A minibinder for the folate pocket of dihydrofolate reductase

An aspartate stands out among the largely nonpolar side chains lining the folate pocket of the target, dihydrofolate reductase from Actinomycetes. All structures and outcomes described here are computed predictions, untested by experiment.

Target sequence: MTVSLVWAQDLAGAIGKAGTIPWRVPEDMARFTSLTGTGTVIMGRKTWESLPTKFRPLPRRRNVVVTRNATFDAPGAEVVSGVREALDLVGGDASIMGGGQIYTSALDFATELRVTEIDVLVDGADAFAPEIDIDVWTVAARGDWETSKTGTRYRFVDYRRVSE

Starting binder, 89 residues: QKHDKSSEEEVEEIAEEFMDPVVTFYLYAARVSDDNDNNDKEAREKNIEIVVEYLEELMEQLAEQADEEVADALRDIFMEFMDELRKQQ

Predicted structure:
């Protein structure tokens, strides 16, 4: 069973600044779409509510929404109270799409991290990825640095748990 | 010939396939806002413009590969969708 967390960060672990993405790397955006475009996706309530109404649920995917509101209505999605319940319900591979509290909750259950490293240091960043504990996680694959069409360098780095 | 049913079906099929990456990418941008207690209009507008820039590039790539009639129809649909995204603030 594969539980994937997917994010992009700068060299210091920053993922955002003032609620925005502080870089423009279309290649990362395409990778995110490819990694999360099929199968089962798990997301928090705020993330679900951010989708345009006509795209709820995300097409071609099993949608699972995590919220402690037991009566939350999410037509086209399955509603559960936590990441553990979501994974028990799915019983198979899943991608965690965020938001931030869901990433933190899901880290203990994750089997792989799909990280894009962006070769910048964002000034004034205020949102950060989880720390990757090297006693728990090892690099399973590291791509070469590539140059985006926007001039920013990036690379894909995949982690798996050390126990394998 | 060019006004037959198959041209309209082709445009609709391409637009639907195009919209799935758009929604997924919008979600990518929105999750950064969810990590921040600041759920203000300026951050959402900035993230929407990032999505719009990506969509404009993708649309032009698709238009270069399509017949001119299909490309023009895609551009019209795309512009309407962009206006909708901007209204969602």
């Amino acid at each position: 069973m594969t539980v994937s967390l997917v994010w992009a960060q700068d060299l210091a672990g920053a993922i955002g600044k003032a609620g925005t993405i502080p870089w423009r790397v279309p290649e990362d955006m395409a990778r995110f779409t490819s990694l999360t475009g099929t199968g089962t996706v798990i997301m928090g309530r705020k993330t679900w509510e951010s989708l345009p109404t006509k795209f709820r649920p995300l097409p071609r995917r099993r949608n699972v929404v995590v919220t402690r509101n037991a009566t939350f209505d999410a037509p086209g999605a399955e509603v559960v109270s936590g990441v553990r319940e979501a994974l028990d319900l799915v019983g198979g591979d899943a991608s965690i799409m965020g938001g931030g509290q869901i990433y933190t909750s899901a880290l203990d259950f994750a089997t792989e991290l799909r990280v894009t490293e962006i070769d910048v240091l964002v000034d004034g960043a205020d949102a950060f990825a989880p720390e990757i504990d090297i006693d728990v996680w090892t690099v399973a694959a590291r791509g070469d640095w590539e140059t985006s069409k926007t001039g920013t360098r990036y690379r894909f780095v995949d982690y798996r748990r050390v126990s394998e | 010939q060019k006004h037959d049913k198959s041209s309209e079906e082709e445009v609709e099929e391409i637009a639907e396939e195009f919209m799935d990456p758009v929604v997924t990418f919008y979600l990518y941008a929105a999750r950064v806002s969810d990590d921040n207690d600041n759920n203000d209009k300026e951050a959402r507008e900035k993230n929407i413009e990032i999505v719009v820039e990506y969509l404009e590039e993708l649309m032009e790539q698709l238009a270069e590969q399509a017949d001119e009639e299909v490309a023009d129809a895609l551009r019209d649909i795309f512009m309407e969708f962009m206006d909708e995204l901007r209204k969602q603030q």

The binder's first helix lies along the pocket, its Tyr28 hydrogen bonding to that aspartate, target Asp28. The second helix covers the target's Gly19 to Pro26, and the third meets the target loop bearing Pro52 and Phe55. Each design is made from the template, the best binder so far, and its swaps carry forward only if it improves on that template.

The first design makes the swap F81Y in the third helix, where phenylalanine rests on target Phe55. It is predicted to match the template. The tyrosine leaves that ring and only grazes target Lys54, suggesting that the aromatic pairing is dispensable in this setting.

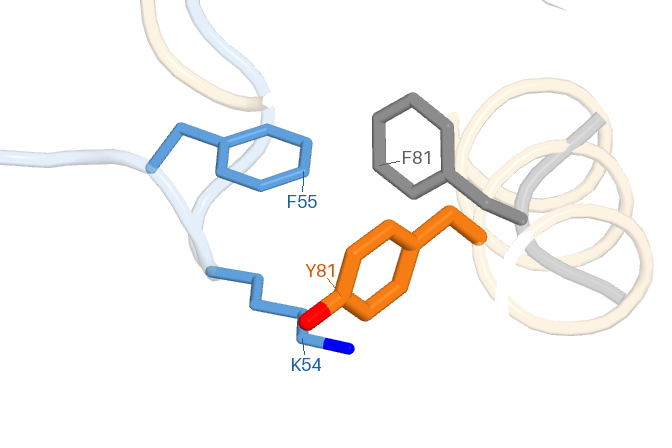
F81Y beside target Lys54 and Phe55, with the old side chain gray, the new one orange and target residues blue. Throughout, dashed lines are the polar contacts of just the one model drawn; the text goes by what most predictions agree on, which may be fewer bonds.

S33A removes a first-helix hydroxyl from a residue that hydrogen bonds to the backbone of target Gly19. Following the swap, the target is expected to be bound about as well. Alanine merely brushes the glycine, so the bond probably adds little.

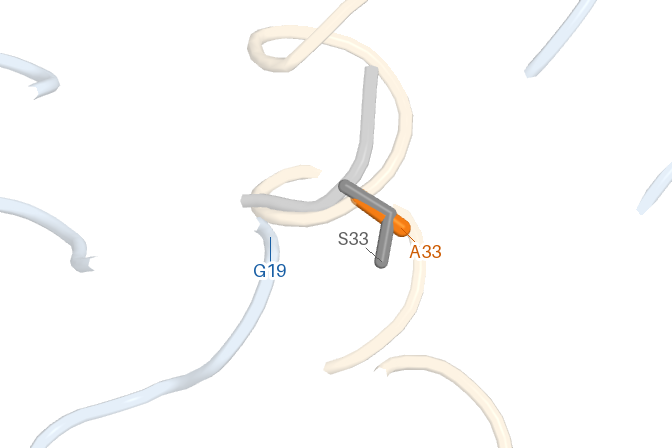
S33A beside target Gly19.

A43M+K46H changes second-helix residues lying against target Gly19 and Thr20, respectively. With this pair, the modelled binder appears to bind less tightly. No reliable placement emerges. Bulkier groups may crowd the loop, though neither swap is tested alone.

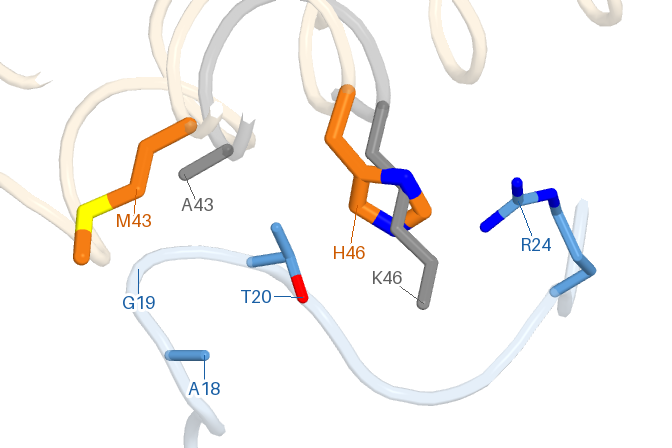
A43M+K46H near target Ala18, Gly19, Thr20 and Arg24.

D35L replaces an aspartate at the end of the first helix that skims target Ile15, Gly100, Gln101 and Ala127. Its predicted standing is level with the template. Leucine settles against target Ile15, Gly99, Gly100 and Ala127, but the added contact brings no evident benefit.

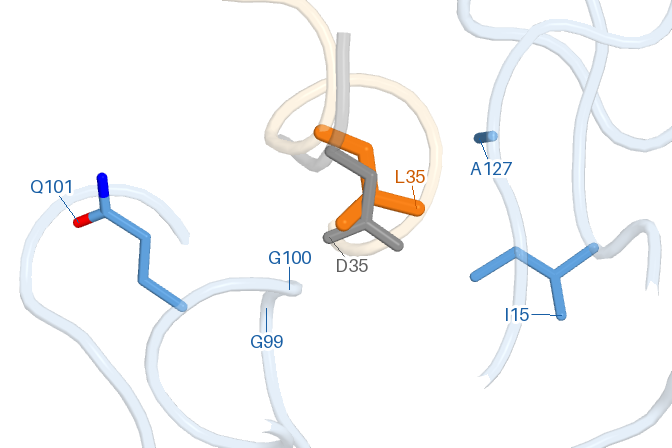
D35L among target Ile15, Gly99, Gly100, Gln101 and Ala127.

N47D alters a second-helix asparagine that lies on target Thr20 and hydrogen bonds to the backbone of target Gly19 and Ile21. After this swap, weaker binding is expected, and the binder's position becomes uncertain. Aspartate has nearly the same shape but is charged and cannot donate a hydrogen bond, so this loop probably prefers a neutral amide.

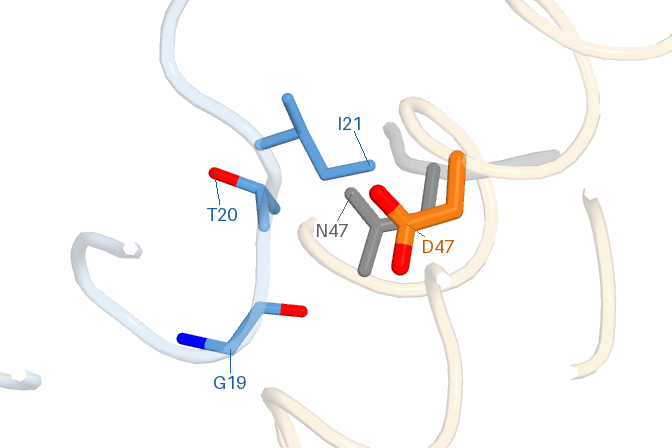
N47D beside target Gly19, Thr20 and Ile21.

M19I replaces a first-helix methionine that leans on target Phe55. With isoleucine, the modelled binder appears to hold about as tightly. The shorter side chain scarcely reaches the ring, while binder Phe25 and Ala29 gain contact with target Ile21, perhaps offsetting losses here and elsewhere.

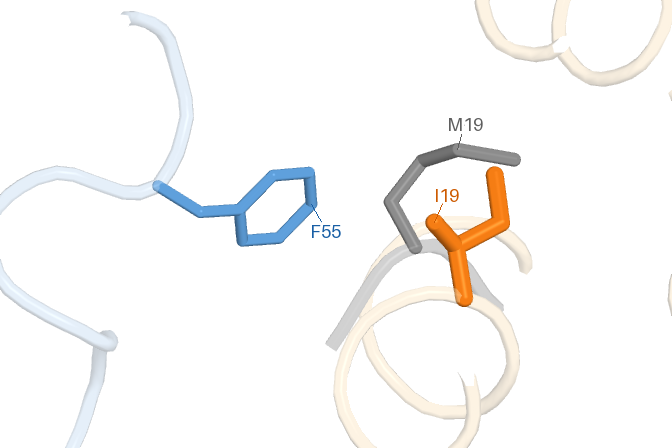
M19I beside target Phe55.

T24L changes a first-helix threonine that touches target Phe32 and Thr33 and hydrogen bonds to target Arg61. The design is predicted to outperform the template and takes its place. Of those partners leucine keeps only Thr33, but binder Tyr28 gains a hydrogen bond to the backbone of target Ala8, and binder Glu16 pairs with target Lys54. A larger nonpolar side chain may seat the helix better, although its own contacts do not explain the gain.

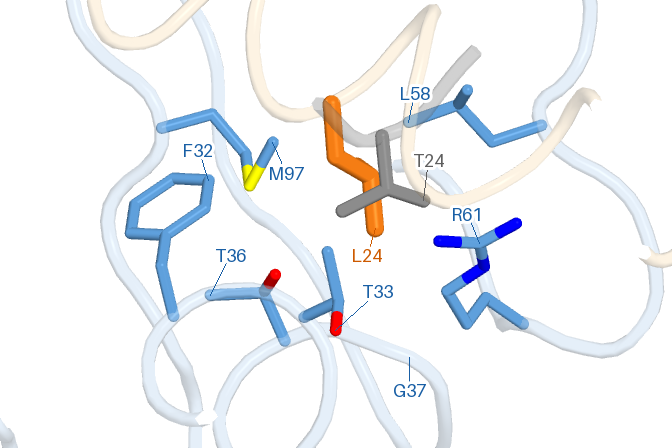
T24L among target Phe32, Thr33, Thr36, Leu58, Arg61 and Met97.

E80D shortens a third-helix acid that just reaches target Lys54. Following the swap, predicted binding is about the same. Aspartate finds no lasting partner, and so marginal a contact probably costs little to lose.

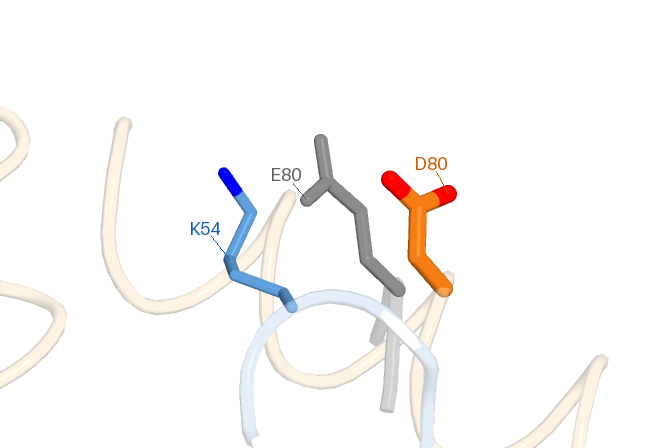
E80D near target Lys54.

E13M+E16D+D34N spans the first helix. Binder Glu13 has no regular partner, Glu16 forms a salt bridge with target Lys54, and Asp34 hydrogen bonds to the backbone of target Gly100. With these swaps, the modelled binder appears to bind more tightly, and all three carry forward. Met13 of the binder stays free, Asp16 brushes target Arg60, and Asn34 skims target Lys46, Thr47 and Gly99. These faint contacts neither explain the improvement nor single out a swap.

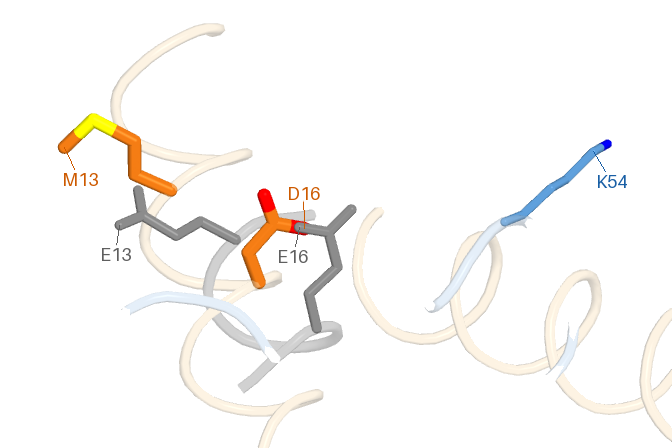
E13M+E16D with target Lys54.

V23Q+V32P replaces two first-helix valines, the former against target Phe55 and Leu58, the latter against target Ile15, Gly16, Gly19 and Thr20. The pair is computed to underperform the template. The binder shifts, its Gln23 meeting target Met29 and its Pro32 hardly reaching target Ala127. Proline may distort the helix, and glutamine may suit the nonpolar patch poorly.

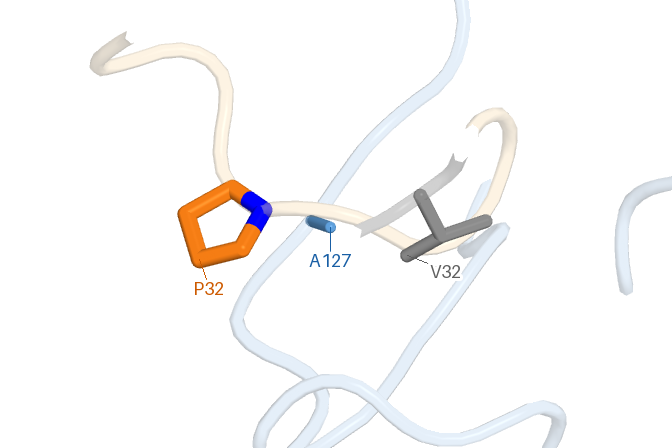
V32P near target Ala127, with the old binder laid onto the new pose.

Y26L+D35Q+N36L alters the first helix and the loop after it. Binder Tyr26 rests on target Ser50, Asp35 bonds to the backbone of target Gly100, and Asn36 has no steady contact. Following these swaps, the target is expected to be bound far worse. The complex is too uncertain to read. Since leucine at binder position 35 was tolerated earlier, losing that aspartate need not be the cause.

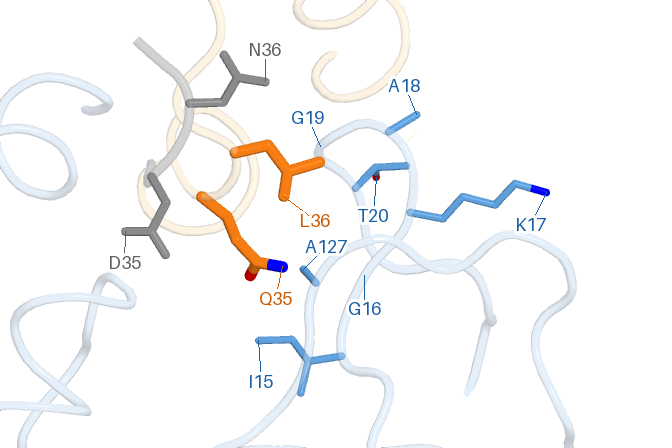
D35Q+N36L laid onto the earlier pose, near target Ile15 to Thr20 and Ala127.

I77L+E80Y+L85E reworks the third helix, where Ile77 grazes target Phe55, Glu80 pairs with target Lys54, and Leu85 covers target Pro52. With this set, predicted binding is far weaker, and no dependable arrangement is found. Putting a charge against proline and removing a salt bridge are both plausible costs.

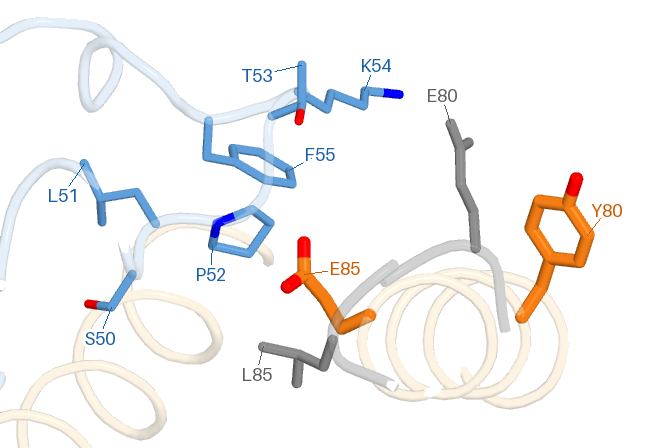
E80Y+L85E along target Ser50 to Phe55.

D20Q+N47M+F81A touches every helix. Binder Asp20 forms salt bridges with target Arg60 and Arg61, Asn47 now only brushes target Gly19 and Thr20, and Phe81 lies on target Pro52 and Phe55. The design is predicted to fall far below the template and cannot be placed with confidence. Losing charge pairing, an amide and an aromatic ring together may loosen several anchors at once.

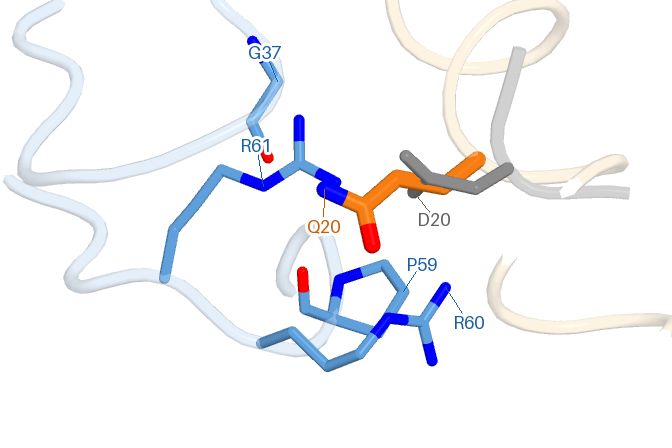
D20Q laid onto the earlier pose, near target Gly37, Pro59, Arg60 and Arg61.

R31Q+Q88M replaces a first-helix arginine that touches and hydrogen bonds to target Tyr103, and a third-helix glutamine that skims target Glu49 to Pro52. Following these swaps, the target is expected to be bound far better, and the design becomes the template. Binder Gln31 sits lightly near target Thr47, Met97 and Tyr103, while Met88 lies against target Leu51 and Pro52. Binder Asn34 and Asn47 gain hydrogen bonds to target Ser50 and the Ile21 backbone, respectively. The benefit may come from taking a bulky charge out of the pocket, from covering a nonpolar patch, or from both.

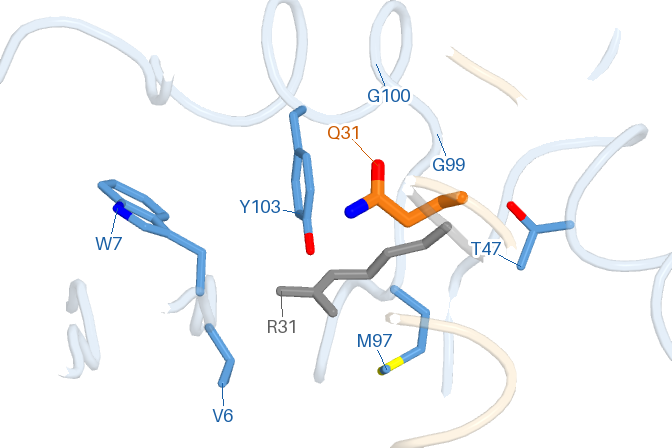
R31Q among target Val6, Trp7, Thr47, Met97 and Tyr103.

L27I+D35Q+E45K changes a first-helix leucine against target Thr47 and Leu51, the aspartate bonded to the backbone of target Gly100, and a second-helix glutamate with no steady partner. With these swaps, the modelled binder appears to bind far less tightly. Yet its Ile27 adds target Leu58 and Met97 to the old partners, Gln35 reaches target Ala127 and the Phe128 backbone, and Lys45 stays free. The contacts do not account for the loss, though a beta-branched isoleucine may sit poorly in the helix.

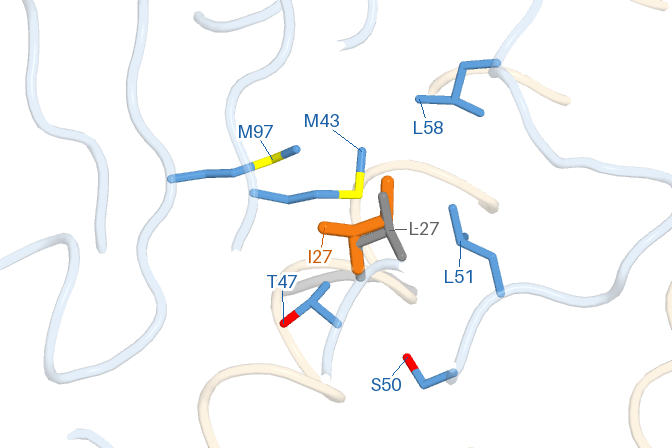
L27I among target Thr47, Leu51, Leu58 and Met97.

P21E+E57M+F81Y makes one swap per helix. Binder Pro21 rests on target Phe32 and Thr33, Glu57 touches target Pro26 and pairs with Lys149, and Phe81 covers target Pro52 and Phe55. The set is predicted to underperform the template by a wide margin. The binder moves, its Glu21 hydrogen bonding to target Thr33, Met57 touching target Pro26 and Lys149 without a salt bridge, and Tyr81 losing steady contact. F81Y alone was neutral earlier, which casts suspicion on the other two swaps, although the template has since changed.

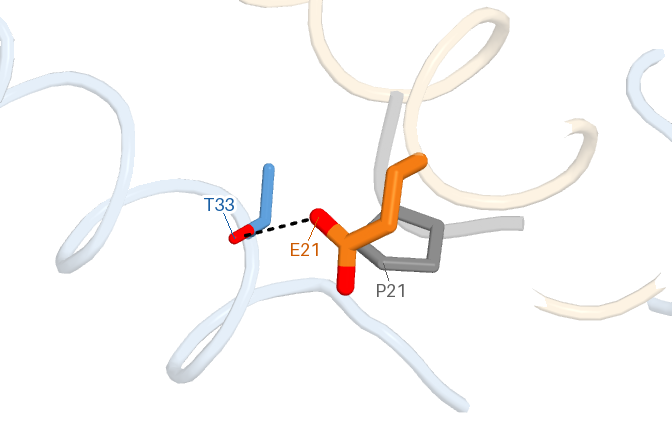
P21E beside target Thr33, with the old binder laid onto the new pose.

The best design carries E13M+E16D+T24L+R31Q+D34N+Q88M. Its interface is modelled with confidence, and it is predicted to bind far better than the starting binder.

Final sequence: QKHDKSSEEEVEMIADEFMDPVVLFYLYAAQVSNDNDNNDKEAREKNIEIVVEYLEELMEQLAEQADEEVADALRDIFMEFMDELRKMQ

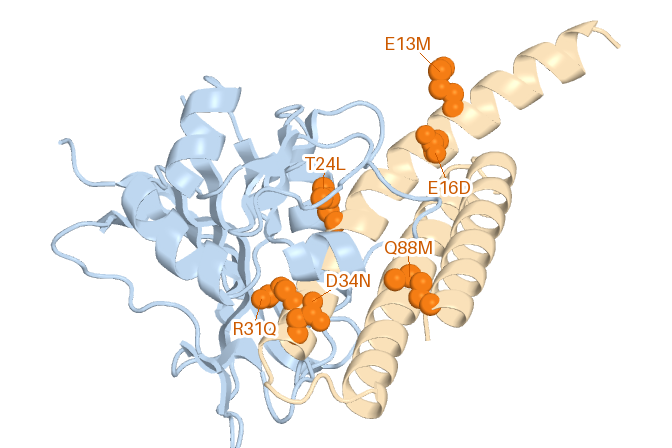
The final complex, with the target pale blue, the binder pale orange and side chains that differ from the start as orange spheres.

The predictions favor a first helix that presents uncharged, mostly nonpolar side chains to the pocket. Binder Leu24, the only gain traced to a single swap, ends up against target Thr36 and Met97. Binder Pro21, Phe25 and Tyr28 gather around target Phe32, while binder Val23, Leu27 and Val32 meet target Leu58, Leu51 and Ile21, respectively. Glutamine at binder position 31 is favored together with methionine at 88, which joins binder Phe81 and Leu85 around target Pro52.

At the rim, the favored design pairs acids with bases, notably binder Asp20 with target Arg60 and Arg61, and binder Glu57 with target Lys149. It also keeps a neutral amide at binder position 47 for the backbone of target Gly19 and Ile21. An acid at that position is the clearest thing to avoid. Less certainly, because the swaps came in groups, the predictions disfavor proline at binder position 32, bulk at 43, glutamine at 35, and charged or polar replacements at the nonpolar positions 21, 23 and 85. Extra contacts alone do not ensure better predicted binding.